# Minibinder mutations at the surface of an EIIA protein

The target is the ascorbate-specific PTS system EIIA component from Eubacteriales.

Target sequence: MNNIYCKTNLSADSWQDSIRKAALPLIQNNYIEKRYIDSMICSVLEYGPYIVIDKGIALAHARPNDGVLKTGIALATFTPAVKFGSENDPVKIMIVLAAAGDNEHVELLAFIADLLGDENSIKEILSATDDEQLNSKVRGICYE

Starting binder: MKTIDEMAELAVELMKISKPSVYDALIKFAMEEWGLDSARASAIAFAVLMKAEESEDKEKTIREKLEKYKEWLEKQ

Backbone model:
């Protein structure tokens, strides 16, 4: 509920910048430490853009021990879309997951799958023009 | 030790029970059988199951996606 932060139409100078900007609300609200962002970026540098899991969608996270303080989600849309070097490029929707433990992790993954599992829901998210509208759309999908 | 075929069969059954359970099983499979860290295992599990949810033959979709990820990992 209050664990979802929405940012609309962000722009990024690089894929690294996109992760930092998408994660910023979680920093600002004390859900994650800066080193969590560093861990997510380092993982992509080491293993490639595995986080781009479907056309236009990235799911960024690291381990709880990499600096998660509280369980929460940040959802961001990007205009222009961001290139990661994946066959699923470019990314329009980025979700940053912060899970304080393994049980929370799988619960968040299931929650995100429900949020993004409907083509209409993705269209609603992408149609948002400001953060309040995006938040309302996301909550409407989650609580209908 | 689980094969891809066995994991695909189990995944379809777990999908009937709960989404968290199928995520847990797929993540563990990728970590145990492919030696992946949890972040990559989770990304693969998510990608596989999202595709399966929109497919008519979920077991086939899961099997094929897991085979493709296994091949992709072996090329690295």
């Amino acid at each position: 509920m209050n664990n979802i932060y929405c940012k609309t139409n962000l722009s990024a100078d690089s894929w690294q910048d996109s992760i930092r900007k998408a994660a910023l609300p979680l920093i600002q609200n004390n859900y994650i430490e800066k080193r969590y962002i560093d861990s997510m970026i380092c993982s992509v540098l080491e293993y490639g853009p595995y986080i781009v899991i479907d056309k236009g969608i990235a799911l960024a996270h690291a381990r709880p021990n990499d600096g998660v303080l509280k369980t929460g989600i940040a959802l961001a849309t990007f205009t222009p879309a961001v290139k990661f070097g994946s066959e699923n490029d470019p990314v329009k929707i980025m979700i940053v997951l912060a899970a304080a433990g393994d049980n929370e992790h799988v619960e968040l993954l299931a929650f995100i799958a429900d949020l993004l599992g409907d083509e209409n829901s993705i269209k609603e998210i992408l149609s948002a023009t400001d953060d309040e509208q995006l938040n309302s759309k996301v909550r409407g999908i989650c609580y209908e | 030790m689980k094969t891809i075929d066995e994991m695909a069969e189990l995944a379809v059954e777990l999908m009937k029970i709960s989404k968290p359970s199928v995520y847990d099983a797929l993540i563990k499979f990728a970590m145990e059988e492919w030696g992946l860290d949890s972040a990559r295992a989770s990304a693969i599990a998510f990608a596989v199951l999202m595709k399966a949810e929109e497919s008519e033959d979920k077991e086939k979709t899961i099997r094929e996606k897991l085979e493709k990820y296994k091949e992709w990992l072996e090329k690295q």

Every structure and outcome here is a computer prediction, with no laboratory measurement behind it.

## The binder's second helix

Would you expect Lys19 to Gly with Pro20 to Glu to loosen this binder's hold on the target? Yes, the predicted hold loosens, so the start remains the running best. Lys19 had formed a salt bridge with target Asp114, while Pro20 rested against target Glu107 and Ala110. The candidate cannot be placed reliably, but losing a positive charge and adding a negative one probably suits this acidic patch poorly.

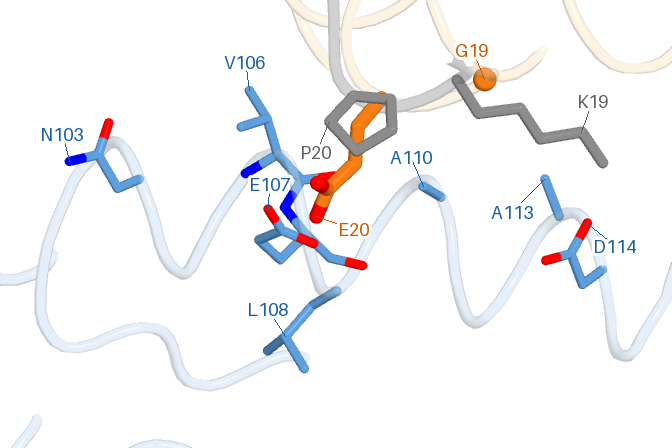
Lys19 to Gly and Pro20 to Glu, overlaid on the earlier pose near target Glu107, Ala110 and Asp114, with old side chains gray, new ones orange and target residues blue. In every panel, a dashed line is a polar contact in that particular model; the text follows the consensus of the predictions, so the two can differ.

Does Tyr23 to Ile favour binding or disfavour it? It strongly favours predicted binding, and this candidate becomes the running best. Isoleucine keeps the contacts with target Val106, Leu109 and Ala110, giving up Ala113. Its smaller size may let the binder settle closer, since binder Asp24 now reaches target Val106 and the backbone of binder Ala39 hydrogen-bonds to target His61.

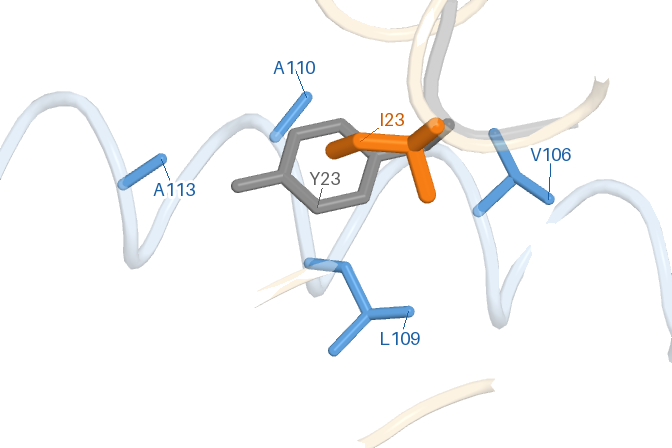
Tyr23 to Ile beside target Val106, Leu109, Ala110 and Ala113.

Might the candidate with Pro20 to Val and Asp37 to Leu bind more poorly? Yes, far poorer binding is expected. Pro20 had touched target Glu107 and Ala110, and the binder's loop residue Asp37 had touched target Tyr47. No dependable pose emerges to show which mutation matters.

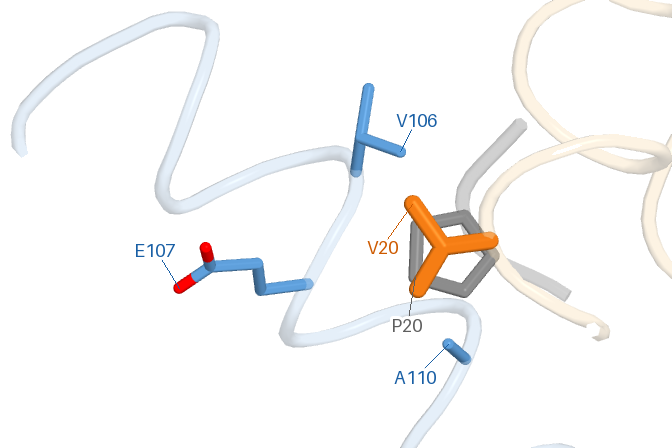
Pro20 to Val near target Val106, Glu107 and Ala110.

## Along the binder's third helix

Would you expect Ala39 to Asn with Glu54 to Asn to loosen the hold? No, the modelled hold tightens, and both mutations enter the running best. Asn39 keeps alanine's contacts and adds a hydrogen bond to target Ser43. In the loop beyond the helix, Asn54 replaces a likely repulsion from target Asp54 with a hydrogen bond to the backbone of target Gly117. Either change could explain the gain.

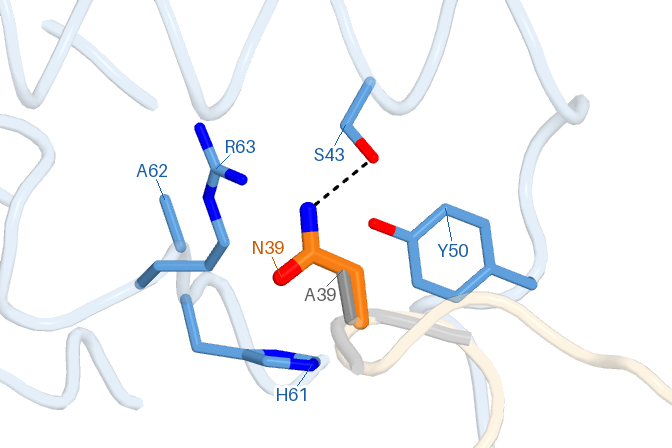
Ala39 to Asn among target Ser43, Tyr50 and His61.

Does Asn39 to Lys favour binding or disfavour it? It heavily disfavours predicted binding. Lysine adds a hydrogen bond to target Ser39 and a salt bridge with target Asp66, but brings its positive charge close to target Arg63. That repulsion, or the longer chain's bulk, may outweigh the new bonds.

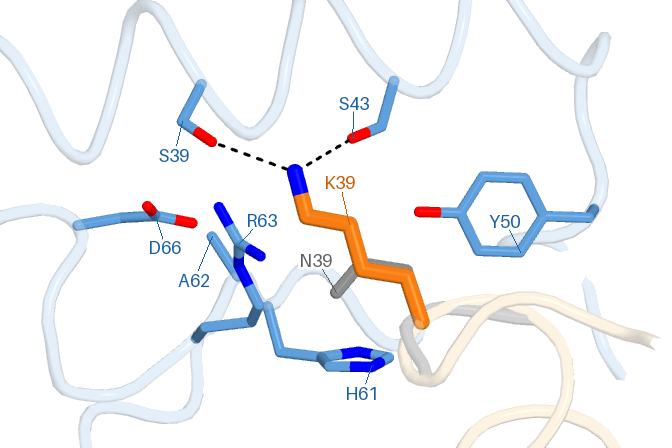
Asn39 to Lys among target Ser39, Ser43, Arg63 and Asp66.

Might Arg40 to Val with Ala43 to Leu make a poorer binder? Yes, it should bind much more poorly. Val40 still meets target Tyr47 and Tyr50, while Leu43 reaches past Tyr50 to target Ile51, Ile53, Leu59 and His61. Binder Asp37 and Asn39 lose their tyrosine contacts, suggesting that leucine crowds the site.

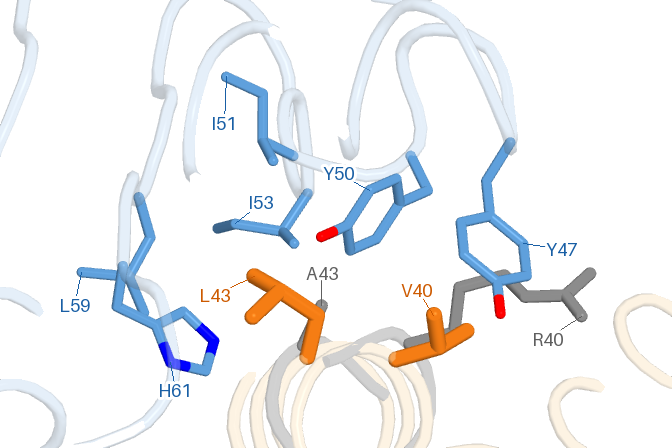
Arg40 to Val and Ala43 to Leu against target Tyr47, Tyr50, Leu59 and His61.

Would you expect Glu53 to Ile to loosen the hold? No, the computed hold is about the same, and the running best stands. Isoleucine still touches target Asp114 without placing a negative charge beside it, so that repulsion apparently costs little.

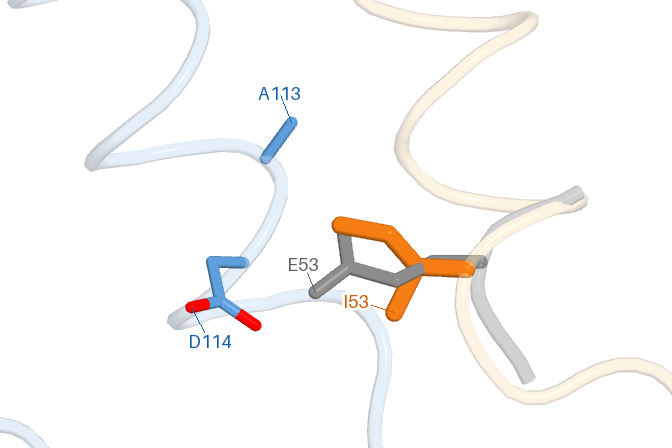
Glu53 to Ile near target Ala113 and Asp114.

Does Asn39 to Ser with Ala43 to Tyr favour binding or disfavour it? The pair is predicted to disfavour it sharply. Tyr43 hydrogen-bonds to the target backbone at Leu59 and His61, but Ser39 lacks asparagine's contacts with target Ser43 and Tyr50. Those losses, the ring's bulk, or both may be responsible.

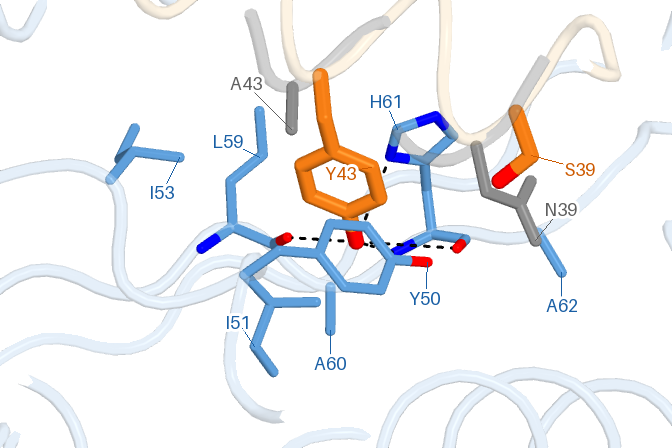
Asn39 to Ser and Ala43 to Tyr beside target Tyr50, Leu59 and His61.

## Across both contact helices

Might Asp24 to Phe with Ser42 to Thr weaken binding? Yes, weaker binding is expected. Phe24 extends from target Val106 onto Leu109 and Ala110, while Thr42 trades serine's hydrogen bond to target His105 for contact with target His61. Binder Lys19 also loses its salt bridge, so the added hydrophobic contact may not repay the polar losses.

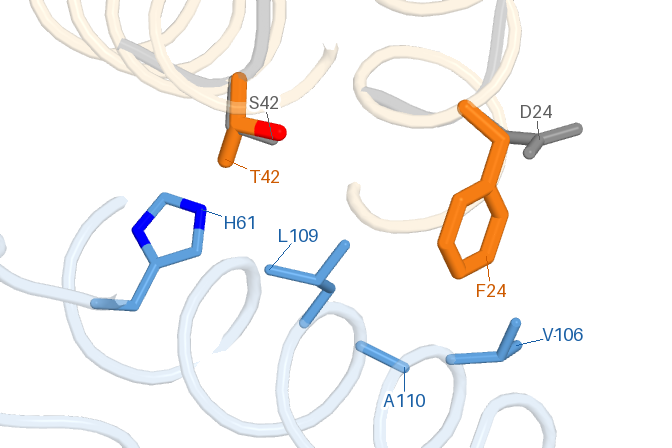
Asp24 to Phe and Ser42 to Thr near target His61, Val106 and Leu109, with the old binder overlaid on the new pose.

Would you expect Ile27 to Asp with Lys51 to Tyr to loosen the hold? Yes, the predicted hold loosens greatly. Tyr51 offers target Asp54 a hydrogen bond in place of a salt bridge. Ile27 had only grazed target Val106 and Leu109, and Asp27 makes no lasting contact, though a charge near that hydrophobic patch could be costly too.

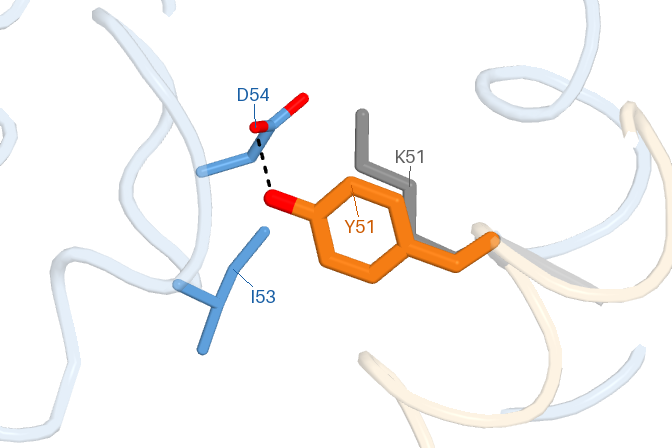
Lys51 to Tyr beside target Ile53 and Asp54.

Does Ile23 to Leu with Arg40 to Met favour binding or disfavour it? It disfavours modelled binding. Met40 keeps arginine's contacts with target Tyr47 and Tyr50, but binder Leu23 and Asp24 both lose touch with target Val106. Isoleucine's branching may fit better, although the two mutations cannot be separated.

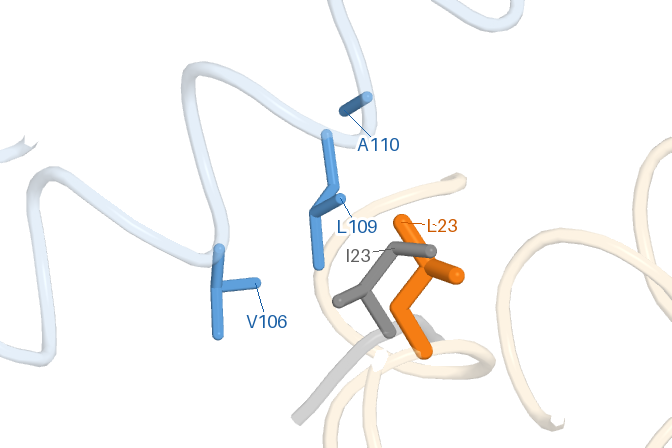
Ile23 to Leu against target Val106, Leu109 and Ala110.

## Around the target's Tyr47 and Tyr50

Might the candidate with Arg40 to Phe and Lys51 to His bind more poorly? Yes, a large drop is expected. Phe40 still lies against both target tyrosines, while His51 hydrogen-bonds to target Asp54 without lysine's salt bridge. Losing that charge pair is again a plausible cause, though unproven.

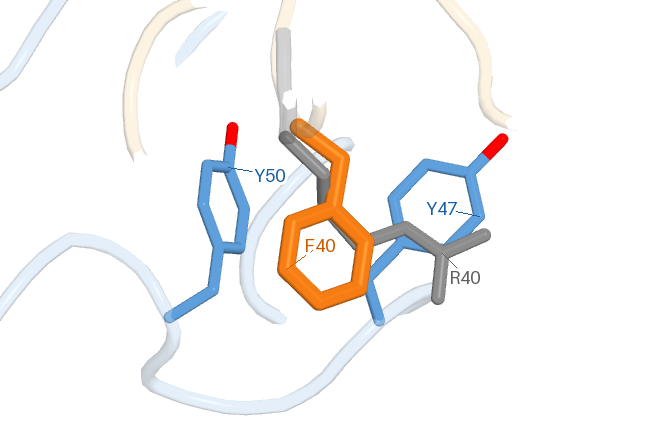
Arg40 to Phe beside target Tyr47 and Tyr50.

Would you expect Asp24 to Lys with Ala43 to Ser to loosen the hold? No, the predicted hold is essentially unchanged, and neither is kept. Lys24 only brushes target Val106, where aspartate had rested. Ser43 stays against target Tyr50 and adds a hydrogen bond to target His61, suggesting that a small polar group fits here.

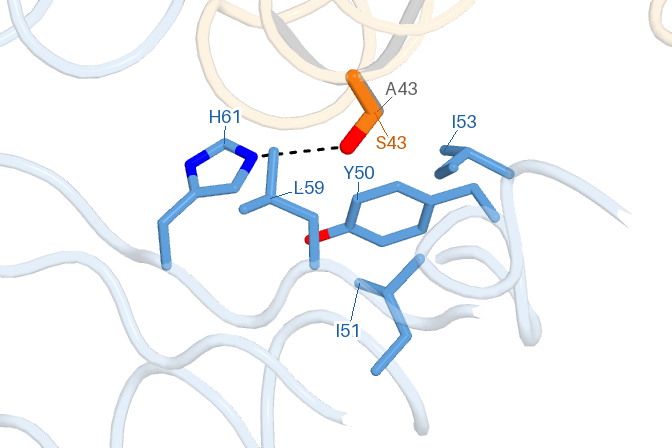
Ala43 to Ser near target Tyr50 and His61.

Does Asp37 to Tyr with Ala43 to Leu favour binding or disfavour it? It strongly disfavours computed binding. Binder position 37 switches from target Tyr47 to Arg63, Leu43 reaches target Ile51, Ile53 and His61, and binder Asn39 loses its bond to target Ser43. Crowding again seems likely, although no bulky residue at 43 is tested alone.

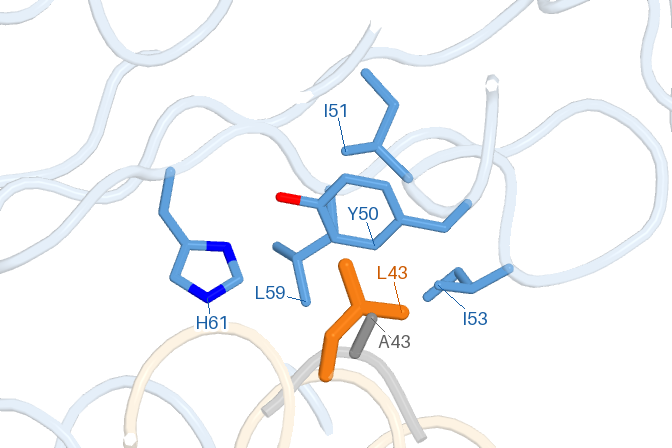
Ala43 to Leu among target Tyr50, Ile51, Ile53 and His61.

## The third helix and the loop beyond it

Might Asn54 to Arg make a poorer binder? No; predicted binding is similar, and asparagine stays. Arginine gives up the hydrogen bond to target Gly117 for one to the backbone of target Leu116, plus a salt bridge with target Asp54. The exchange appears roughly even.

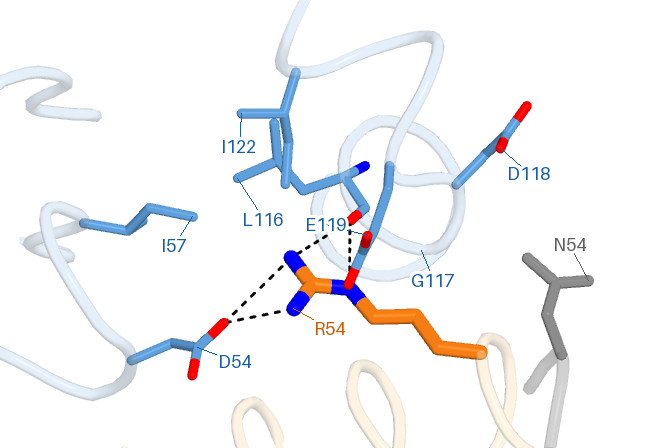
Asn54 to Arg near target Asp54, Leu116 and Gly117.

Would you expect Phe46 to Ala with Glu53 to Val to loosen the hold? No, it is predicted to tighten, making this the running best. Phe46 had pressed against target Ile53, Leu59, Leu109, Ile112 and Ala113, a patch alanine hardly reaches. Val53 sheds the charge near target Asp114 and meets target Gly117, while binder Ser42 gains contact with target Leu109. Removing the ring may let the helix seat better, but neither mutation can take sole credit.

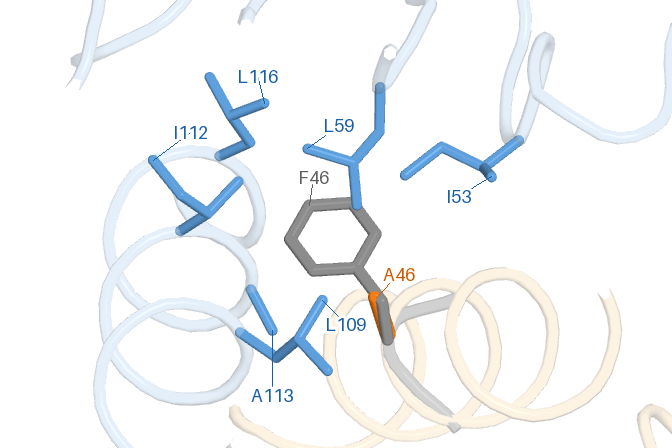
Phe46 to Ala facing target Ile53, Leu59, Leu109 and Ala113.

Does Ser38 to Thr with Val53 to Ile favour binding or disfavour it? Neither, the prediction suggests, so the running best stands. Thr38, like serine, only skims target Arg63, and Ile53 touches target Asp114 as well as Gly117, to no evident benefit.

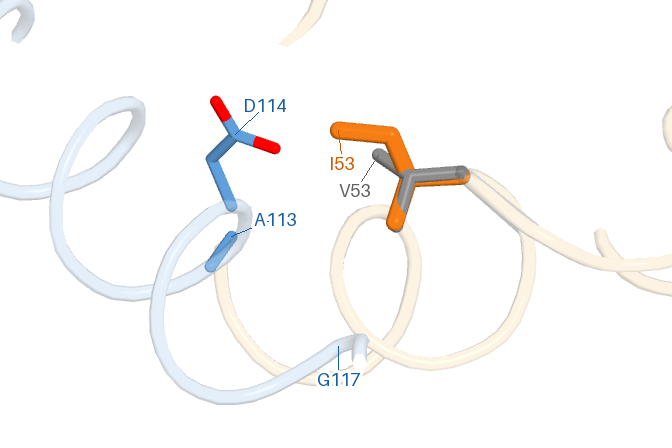
Val53 to Ile beside target Ala113, Asp114 and Gly117.

## The whole interface

The best design overall carries Tyr23 to Ile, Ala39 to Asn, Phe46 to Ala, Glu53 to Val and Glu54 to Asn, and is predicted to bind far better than the start.

Final binder: MKTIDEMAELAVELMKISKPSVIDALIKFAMEEWGLDSNRASAIAAAVLMKAVNSEDKEKTIREKLEKYKEWLEKQ

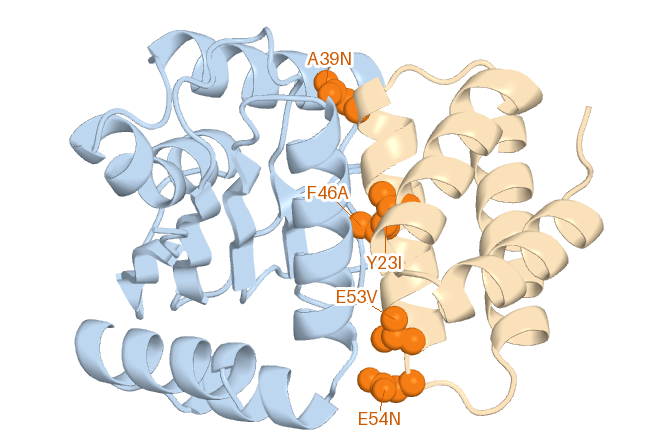
The final complex, with the target pale blue, the binder pale orange and side chains that differ from the start as orange spheres.

Against the target helix bearing Val106 and Asp114, the predictions favour a compact, branched hydrophobic residue at binder position 23, where isoleucine gives the clearest single gain, alongside Pro20 and a positive Lys19. Near target Ser43, Tyr50 and His61, they favour a neutral hydrogen-bonding Asn39 and a small residue at 43. They also support keeping binder Arg40 against the target's tyrosines, Ser42 bonded to target His105 and Lys51 paired with target Asp54, though this evidence comes from paired mutations. Binder Ala46 with Val53 is favoured, and position 54 accepts asparagine or arginine.

On the binder, the predictions argue against lysine at 39 and, less directly, against bulk at 43, replacing Pro20 or Asp37, and giving up either salt bridge. They favour side chains that match the local space and charge over those that simply touch more of the target.